User: What chemical problem does this site on the cupin type-2 domain-containing protein pose for an antibody Fv?

Target: MLTPATVGSTSGFMGVAIVQPGDRIGEHYHPYSEEFVYVVCGELEVDLDGEPHPLRPEQGLMIPINMRHRFRNVGNVEARIVFHLGPLAPRPALGHVDTEGTDTVAAAPADRAQVRS

Starting Fv: VH: EVQLVESGGGLVQPKGSLKLSCATSGFTSSRATFHWVRQAPGKDLEWVARITLLPANYATYYAASVKDRITISRDDSQSMLYLEMNSLRSEDTAMYYCVRRVGSPDGEIQFFWGQGTTLTVSS VL: EIQMTQTTSSLSASLGDRVTISCRASQDIEDSLNWYQQQPDGAVKLLIYYADVLASGVPSRFSGSGSGTDYSLTITNLEQEDIATYFCQQKFGGLYTFGGGTKLEIK

Folding the sequences together gives this model.
Amino acid sequence: MLTPATVGSTSGFMGVAIVQPGDRIGEHYHPYSEEFVYVVCGELEVDLDGEPHPLRPEQGLMIPINMRHRFRNVGNVEARIVFHLGPLAPRPALGHVDTEGTDTVAAAPADRAQVRS
Amino acid sequence: EVQLVESGGGLVQPKGSLKLSCATSGFTSSRATFHWVRQAPGKDLEWVARITLLPANYATYYAASVKDRITISRDDSQSMLYLEMNSLRSEDTAMYYCVRRVGSPDGEIQFFWGQGTTLTVSS
Amino acid sequence: EIQMTQTTSSLSASLGDRVTISCRASQDIEDSLNWYQQQPDGAVKLLIYYADVLASGVPSRFSGSGSGTDYSLTITNLEQEDIATYFCQQKFGGLYTFGGGTKLEIK
């Protein structure tokens, strides 16, 4: 993670998320930040306000402020995305609102994607 | 208030072409996505096509039954949604609805449906 | 293309009853399923999304359940306004398909 705390950034932060086959980044939104996403490898679908949009390597998109989104690995190999959020929330805890309404944990509670840890 | 008004329906001969329009006044924001859904007389609802928003590059998706014959497009500057249909067949006869879909940060998902416009493909 | 089947096309019940409407997908759709209510005048309303999440403003007598290929909509304490046609719709993979609908009438 490239953040204010690690590199002194002032306008945003950047990271990598890794999503195993059949796993997902649960639904959430960012009340202060736009999120830019670029797919490094693997096959993903992003749900934007609950509507799926396929993402493949070398593709990207922007996720607007306050838009609910969820990433699912729909392929057979590990997926990786680079993401950037800006502007910064006043505090990191305010920058992410978990909205996962339905949990599919019964299928696979193992390695879930890490967005910020 | 959200109002969606379809137009451009009518009677067309087989293999003909038609362009349906939907006025989306005040609701063509970067957060809106749009669908066309049709319902043949006495039949089920059938999803036809959808178009995403600008942050997702206005990507389009089509039902297999209409792929390669139908094009969805949007013009946010004029608040218009379109469905261009070519090589029309009798099975394309239906009431066509435009649908505006919007989500919100609190998780509410709303669908706004137009009143529909009827396309009839003769013979 | 994913097929959605609602084998019951029409259903009659009494006010206050409990009914269950079924929907089957041709493959695992990972809870990517919505339920809609179409009024007799044609108006359509979202009831349930992600298989079991109640949409805002929808009465709690509506509930969704199921997973994988098999899904259900349950309505309890049927009221007169529940006269409608109910559709399931999958959104797995970004190509939408509707079920055939189940028309509910109250006697």

Expert: Its strands and loops mix acidic side chains and arginines with nonpolar patches, so a binder must accommodate both charges and find partners for the polar groups it buries. Every structure and binding outcome here is a prediction from a modeled interface, not a measurement. Numbering is sequential along each chain; binder residues carry VH or VL, and the others are the target's.

User: True or false: in the first trial, VH Thr33→Ile changes binding very little.

Expert: False; predicted binding deteriorates sharply. In CDR-H1, VH Thr33 hydrogen-bonds to Glu51 and rests against it. With isoleucine, no reliable complex emerges, plausibly because the carboxylate loses a hydroxyl partner. The starting design remains the current lead.

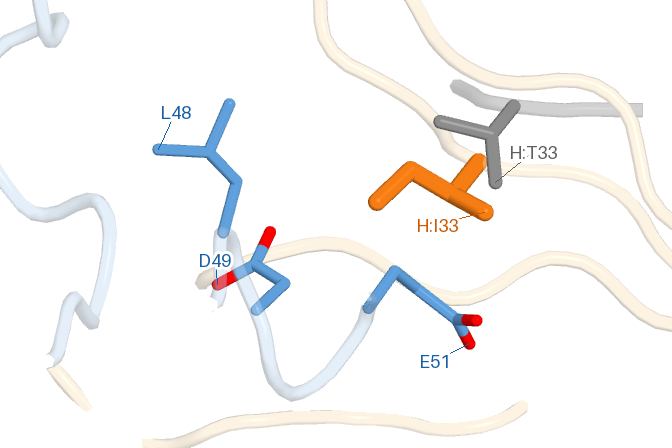
VH Thr33→Ile near target Leu48, Asp49 and Glu51, with the old side chain gray, the new one orange and target residues blue. These views use one predicted model apiece and draw its polar contacts as dashes; the text counts only contacts that most of the models share.

User: Claim: the VH Asp106→Glu variant and the current lead bind about equally. True or false?

Expert: True, about equally, as modeled. This CDR-H3 residue hydrogen-bonds to Arg68 through its backbone, which either acid can do. Aspartate stays.

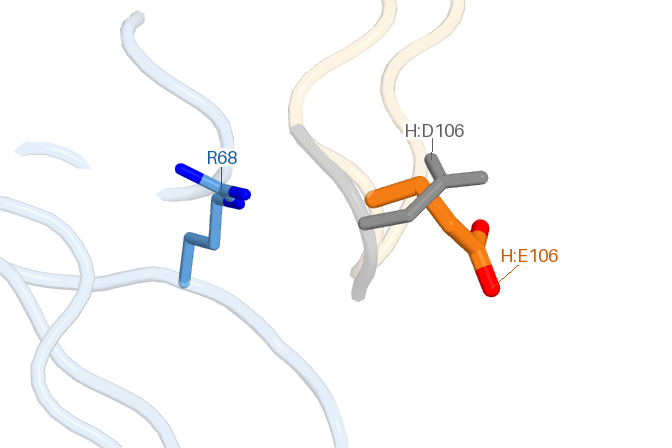
VH Asp106→Glu beside target Arg68.

User: How would binding shift with VH Arg31→Tyr?

Expert: It is predicted to weaken greatly. From CDR-H1, VH Arg31 forms a salt bridge with Asp49, hydrogen-bonds to the Asn66 backbone and lies against Met67. The tyrosine variant has no dependable pose, probably because a neutral ring cannot replace that flexible, positive side chain. Arginine stays.

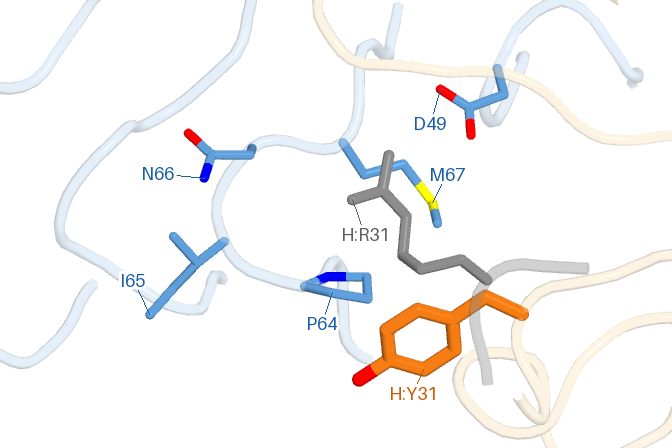
VH Arg31→Tyr with target Asp49, Pro64, Ile65, Asn66 and Met67.

User: Does VL Glu30→Asp leave affinity intact?

Expert: No, predicted affinity actually increases. The CDR-L1 glutamate only grazes Arg72, whereas aspartate makes a salt bridge and a backbone hydrogen bond with it. The charge is unchanged, so the shorter side chain presumably positions it better. Elsewhere, VH Tyr61 gains packing with His53 and VL Lys91 with Pro52, while VH Pro105 leaves Tyr29. This becomes the current lead.

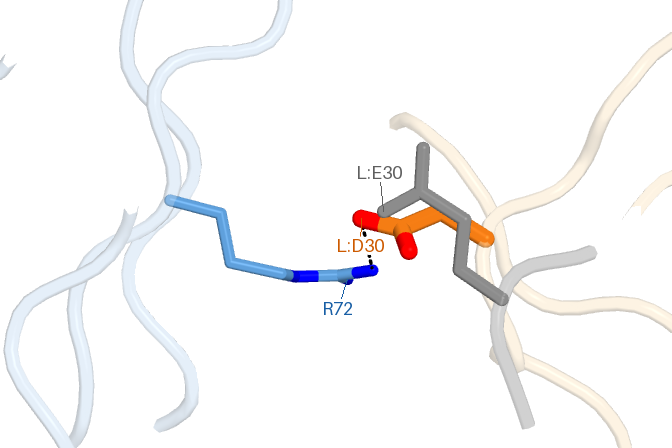
VL Glu30→Asp beside target Arg72.

User: Gain, loss or no change from VH Pro55→Ala + VH Pro105→Tyr?

Expert: A predicted gain. In CDR-H2, alanine gives up proline's packing and backbone hydrogen bond with Met62, keeps Pro64 and reaches Met67, a nonpolar patch suited to a methyl group. In CDR-H3, tyrosine retains the backbone bond to Arg68 and adds packing with Tyr29 and Asn66. This trial cannot divide the credit, and both substitutions carry forward.

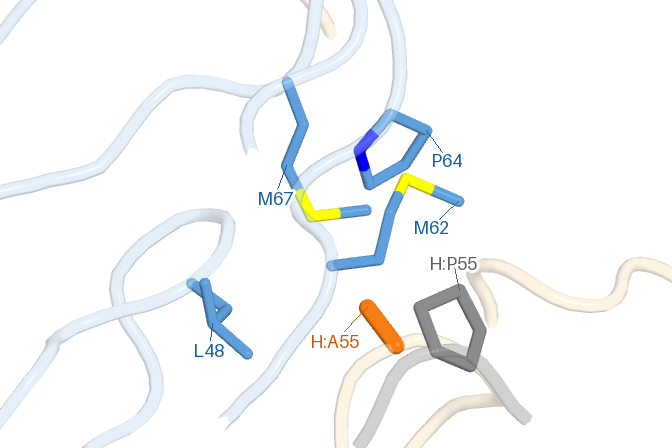
VH Pro55→Ala with target Leu48, Met62, Pro64 and Met67.

User: True or false: compared with the current lead, VL Lys91→Thr changes binding very little.

Expert: False; modeled binding improves. In CDR-L3, threonine loses lysine's hydrogen bond to the Gly50 backbone but still touches Pro52. The contacts do not explain the gain, though a compact, neutral residue may cost less to bury. The substitution is kept.

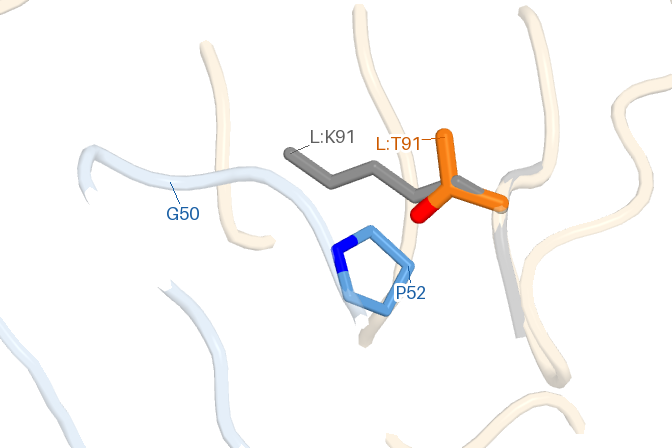
VL Lys91→Thr near target Gly50 and Pro52.

User: Claim: the VL Ser32→Gly variant and the current lead bind about equally. True or false?

Expert: False; the variant is predicted to bind better. The CDR-L1 serine hydrogen-bonds to Arg72, while glycine has no lasting target contact. Losing a bond cannot itself account for this; perhaps the loop settles more easily. Glycine joins the current lead.

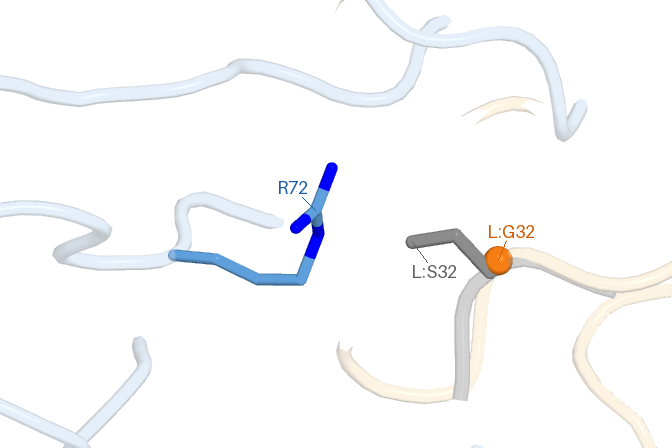
VL Ser32→Gly near target Arg72.

User: How would binding shift if the binder took on VH Thr33→Ala?

Expert: It would likely weaken a great deal, by prediction. Alanine still touches Glu51 but cannot hydrogen-bond to it, and a salt bridge gained between VH Arg50 and Glu51 does not compensate. Larger and smaller nonpolar replacements both fare badly, which points to the hydroxyl. Threonine stays.

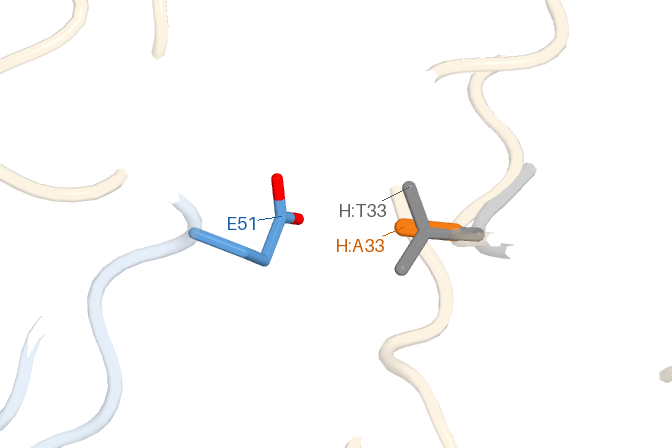
VH Thr33→Ala beside target Glu51.

User: Does VL Gly93→Phe leave affinity intact?

Expert: No, computed affinity drops steeply. The CDR-L3 glycine hydrogen-bonds to Glu45 through its backbone; phenylalanine loses that bond and merely brushes Glu45 and Pro52. The salt bridge from VL Asp30 to Arg72 also disappears, suggesting that the ring displaces nearby loops. Glycine stays.

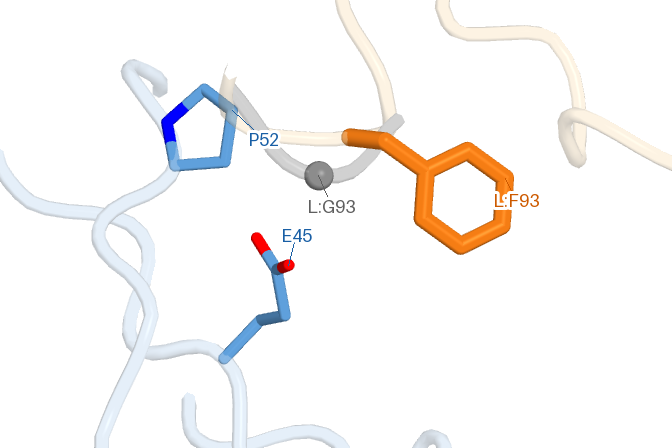
VL Gly93→Phe near target Glu45 and Pro52.

User: Gain, loss or no change from VH Gly107→Arg?

Expert: A large predicted loss. This CDR-H3 glycine hardly meets Arg68. Arginine gains a salt bridge with Glu27 but presses its positive charge against Arg68, and VH Tyr105 and VH Asp106 lose their backbone bonds to that residue. Repulsion and crowding probably outweigh the new pairing, so the substitution is dropped.

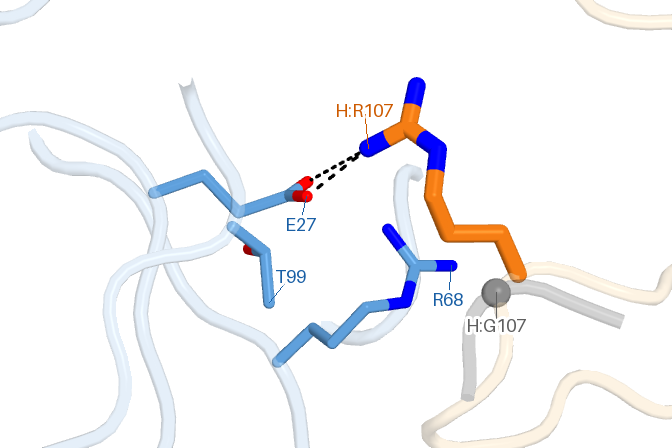
VH Gly107→Arg with target Glu27, Arg68 and Thr99.

User: True or false: VL Tyr96→Leu changes binding very little.

Expert: False; binding deteriorates markedly in the model. The CDR-L3 tyrosine hydrogen-bonds to Glu51 and sits against Pro52. Leucine, shorter and without a hydroxyl, only skims Glu51. That carboxylate again seems to need its polar partners, and tyrosine stays.

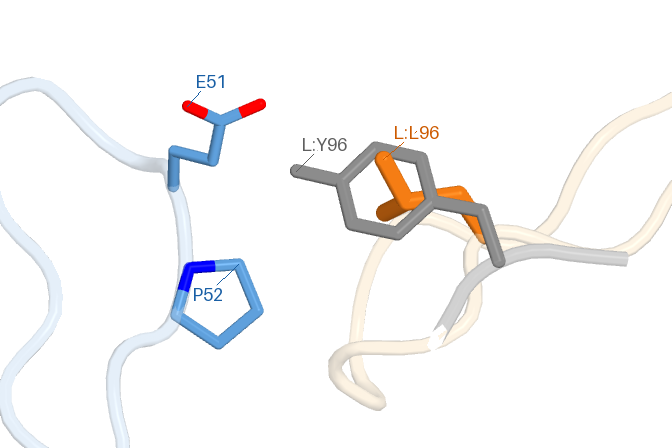
VL Tyr96→Leu near target Glu51 and Pro52.

User: Claim: the VH Gly103→Ala variant and the current lead bind about equally. True or false?

Expert: False; the variant is expected to bind far worse. Glycine in this part of CDR-H3 scarcely touches Asp49, whereas alanine packs against it. Meanwhile, VH Arg31 loses its bond to the Asn66 backbone, VH Ala55 leaves Met67 and VH Tyr105 leaves Tyr29. Even a methyl group may disturb the fit, so glycine stays.

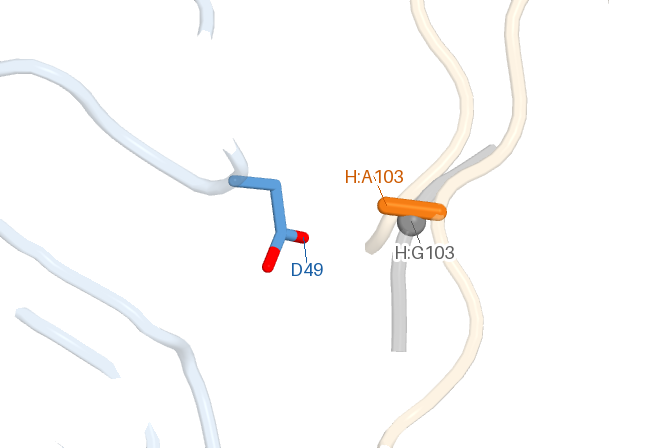
VH Gly103→Ala beside target Asp49.

User: How would binding shift with VH Tyr105→Pro?

Expert: It would probably not shift, according to the prediction. The restored proline also packs with Tyr29 and Asn66 and keeps the backbone bond to Arg68. This suggests that VH Pro55→Ala drove the earlier paired gain, although the light chain has changed since. The current lead keeps tyrosine.

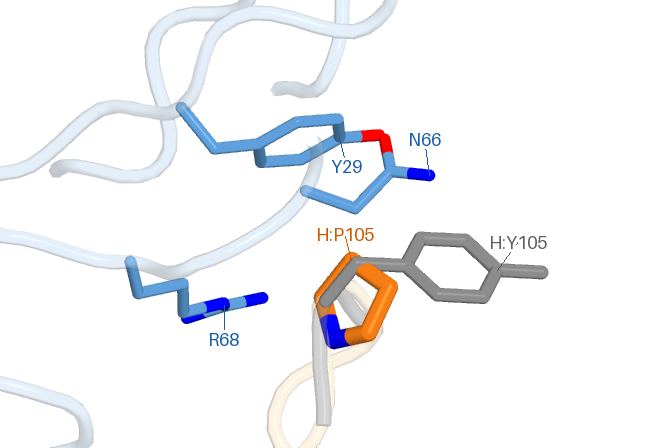
VH Tyr105→Pro with target Tyr29, Asn66 and Arg68.

User: Does VL Tyr49→Glu leave affinity intact?

Expert: No, predicted affinity falls a long way. This framework tyrosine rests against Gly50, while glutamate finds no stable partner. Neighboring VL Tyr50 also loses Glu27, and VL Asp31 its salt bridge with Arg24. The ring probably offers a supporting surface that a flexible acid cannot, and it stays.

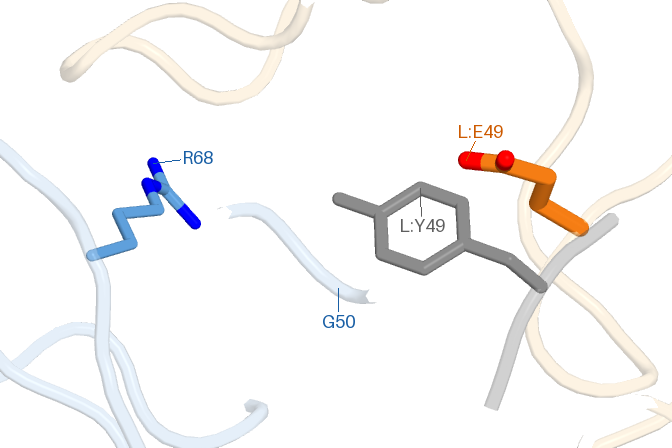
VL Tyr49→Glu near target Gly50 and Arg68.

User: Which design is best overall?

Expert: The one carrying VH Pro55→Ala + VH Pro105→Tyr + VL Glu30→Asp + VL Ser32→Gly + VL Lys91→Thr. It has a confidently modeled interface and is predicted to bind far better than the starting design.

Final Fv: VH: EVQLVESGGGLVQPKGSLKLSCATSGFTSSRATFHWVRQAPGKDLEWVARITLLAANYATYYAASVKDRITISRDDSQSMLYLEMNSLRSEDTAMYYCVRRVGSYDGEIQFFWGQGTTLTVSS VL: EIQMTQTTSSLSASLGDRVTISCRASQDIDDGLNWYQQQPDGAVKLLIYYADVLASGVPSRFSGSGSGTDYSLTITNLEQEDIATYFCQQTFGGLYTFGGGTKLEIK

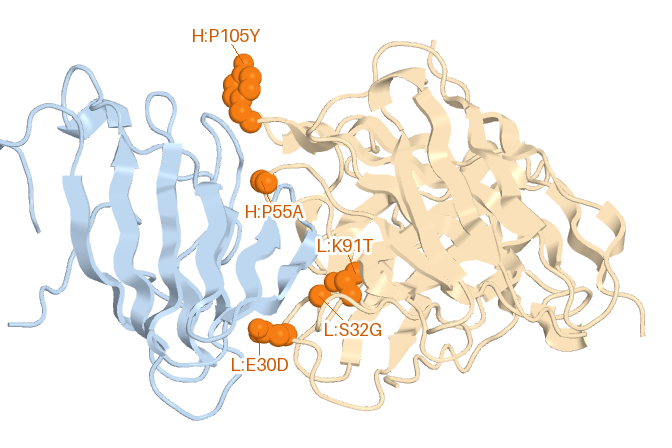
The whole final complex, with the target pale blue, the binder pale orange and side chains that differ from the start as orange spheres.

User: What does this target want from a binder?

Expert: The predictions favor surrounding Glu51 with hydrogen-bond donors, especially the hydroxyls of VH Thr33 and VL Tyr96, alongside the untested VH His35. They favor charges matched locally: VH Arg31 for Asp49, and a short acid at VL 30 for Arg24 and Arg72. VH Ala55 suits the Pro64 and Met67 patch, and VL Tyr49 provides a ring against Gly50. Compact residues are preferred at VL 32 and VL 91. VH 105 and VH 106 hold Arg68 through their backbones and tolerate the alternatives tried.

The predictions argue against nonpolar replacements for Glu51's hydroxyl partners, positive charge beside Arg68, an acid at VL 49, and added bulk at VL Gly93, VH Gly103 or VH Gly107. At those glycines, a new side-chain contact appears to cost more than it brings when it disturbs the neighboring interactions.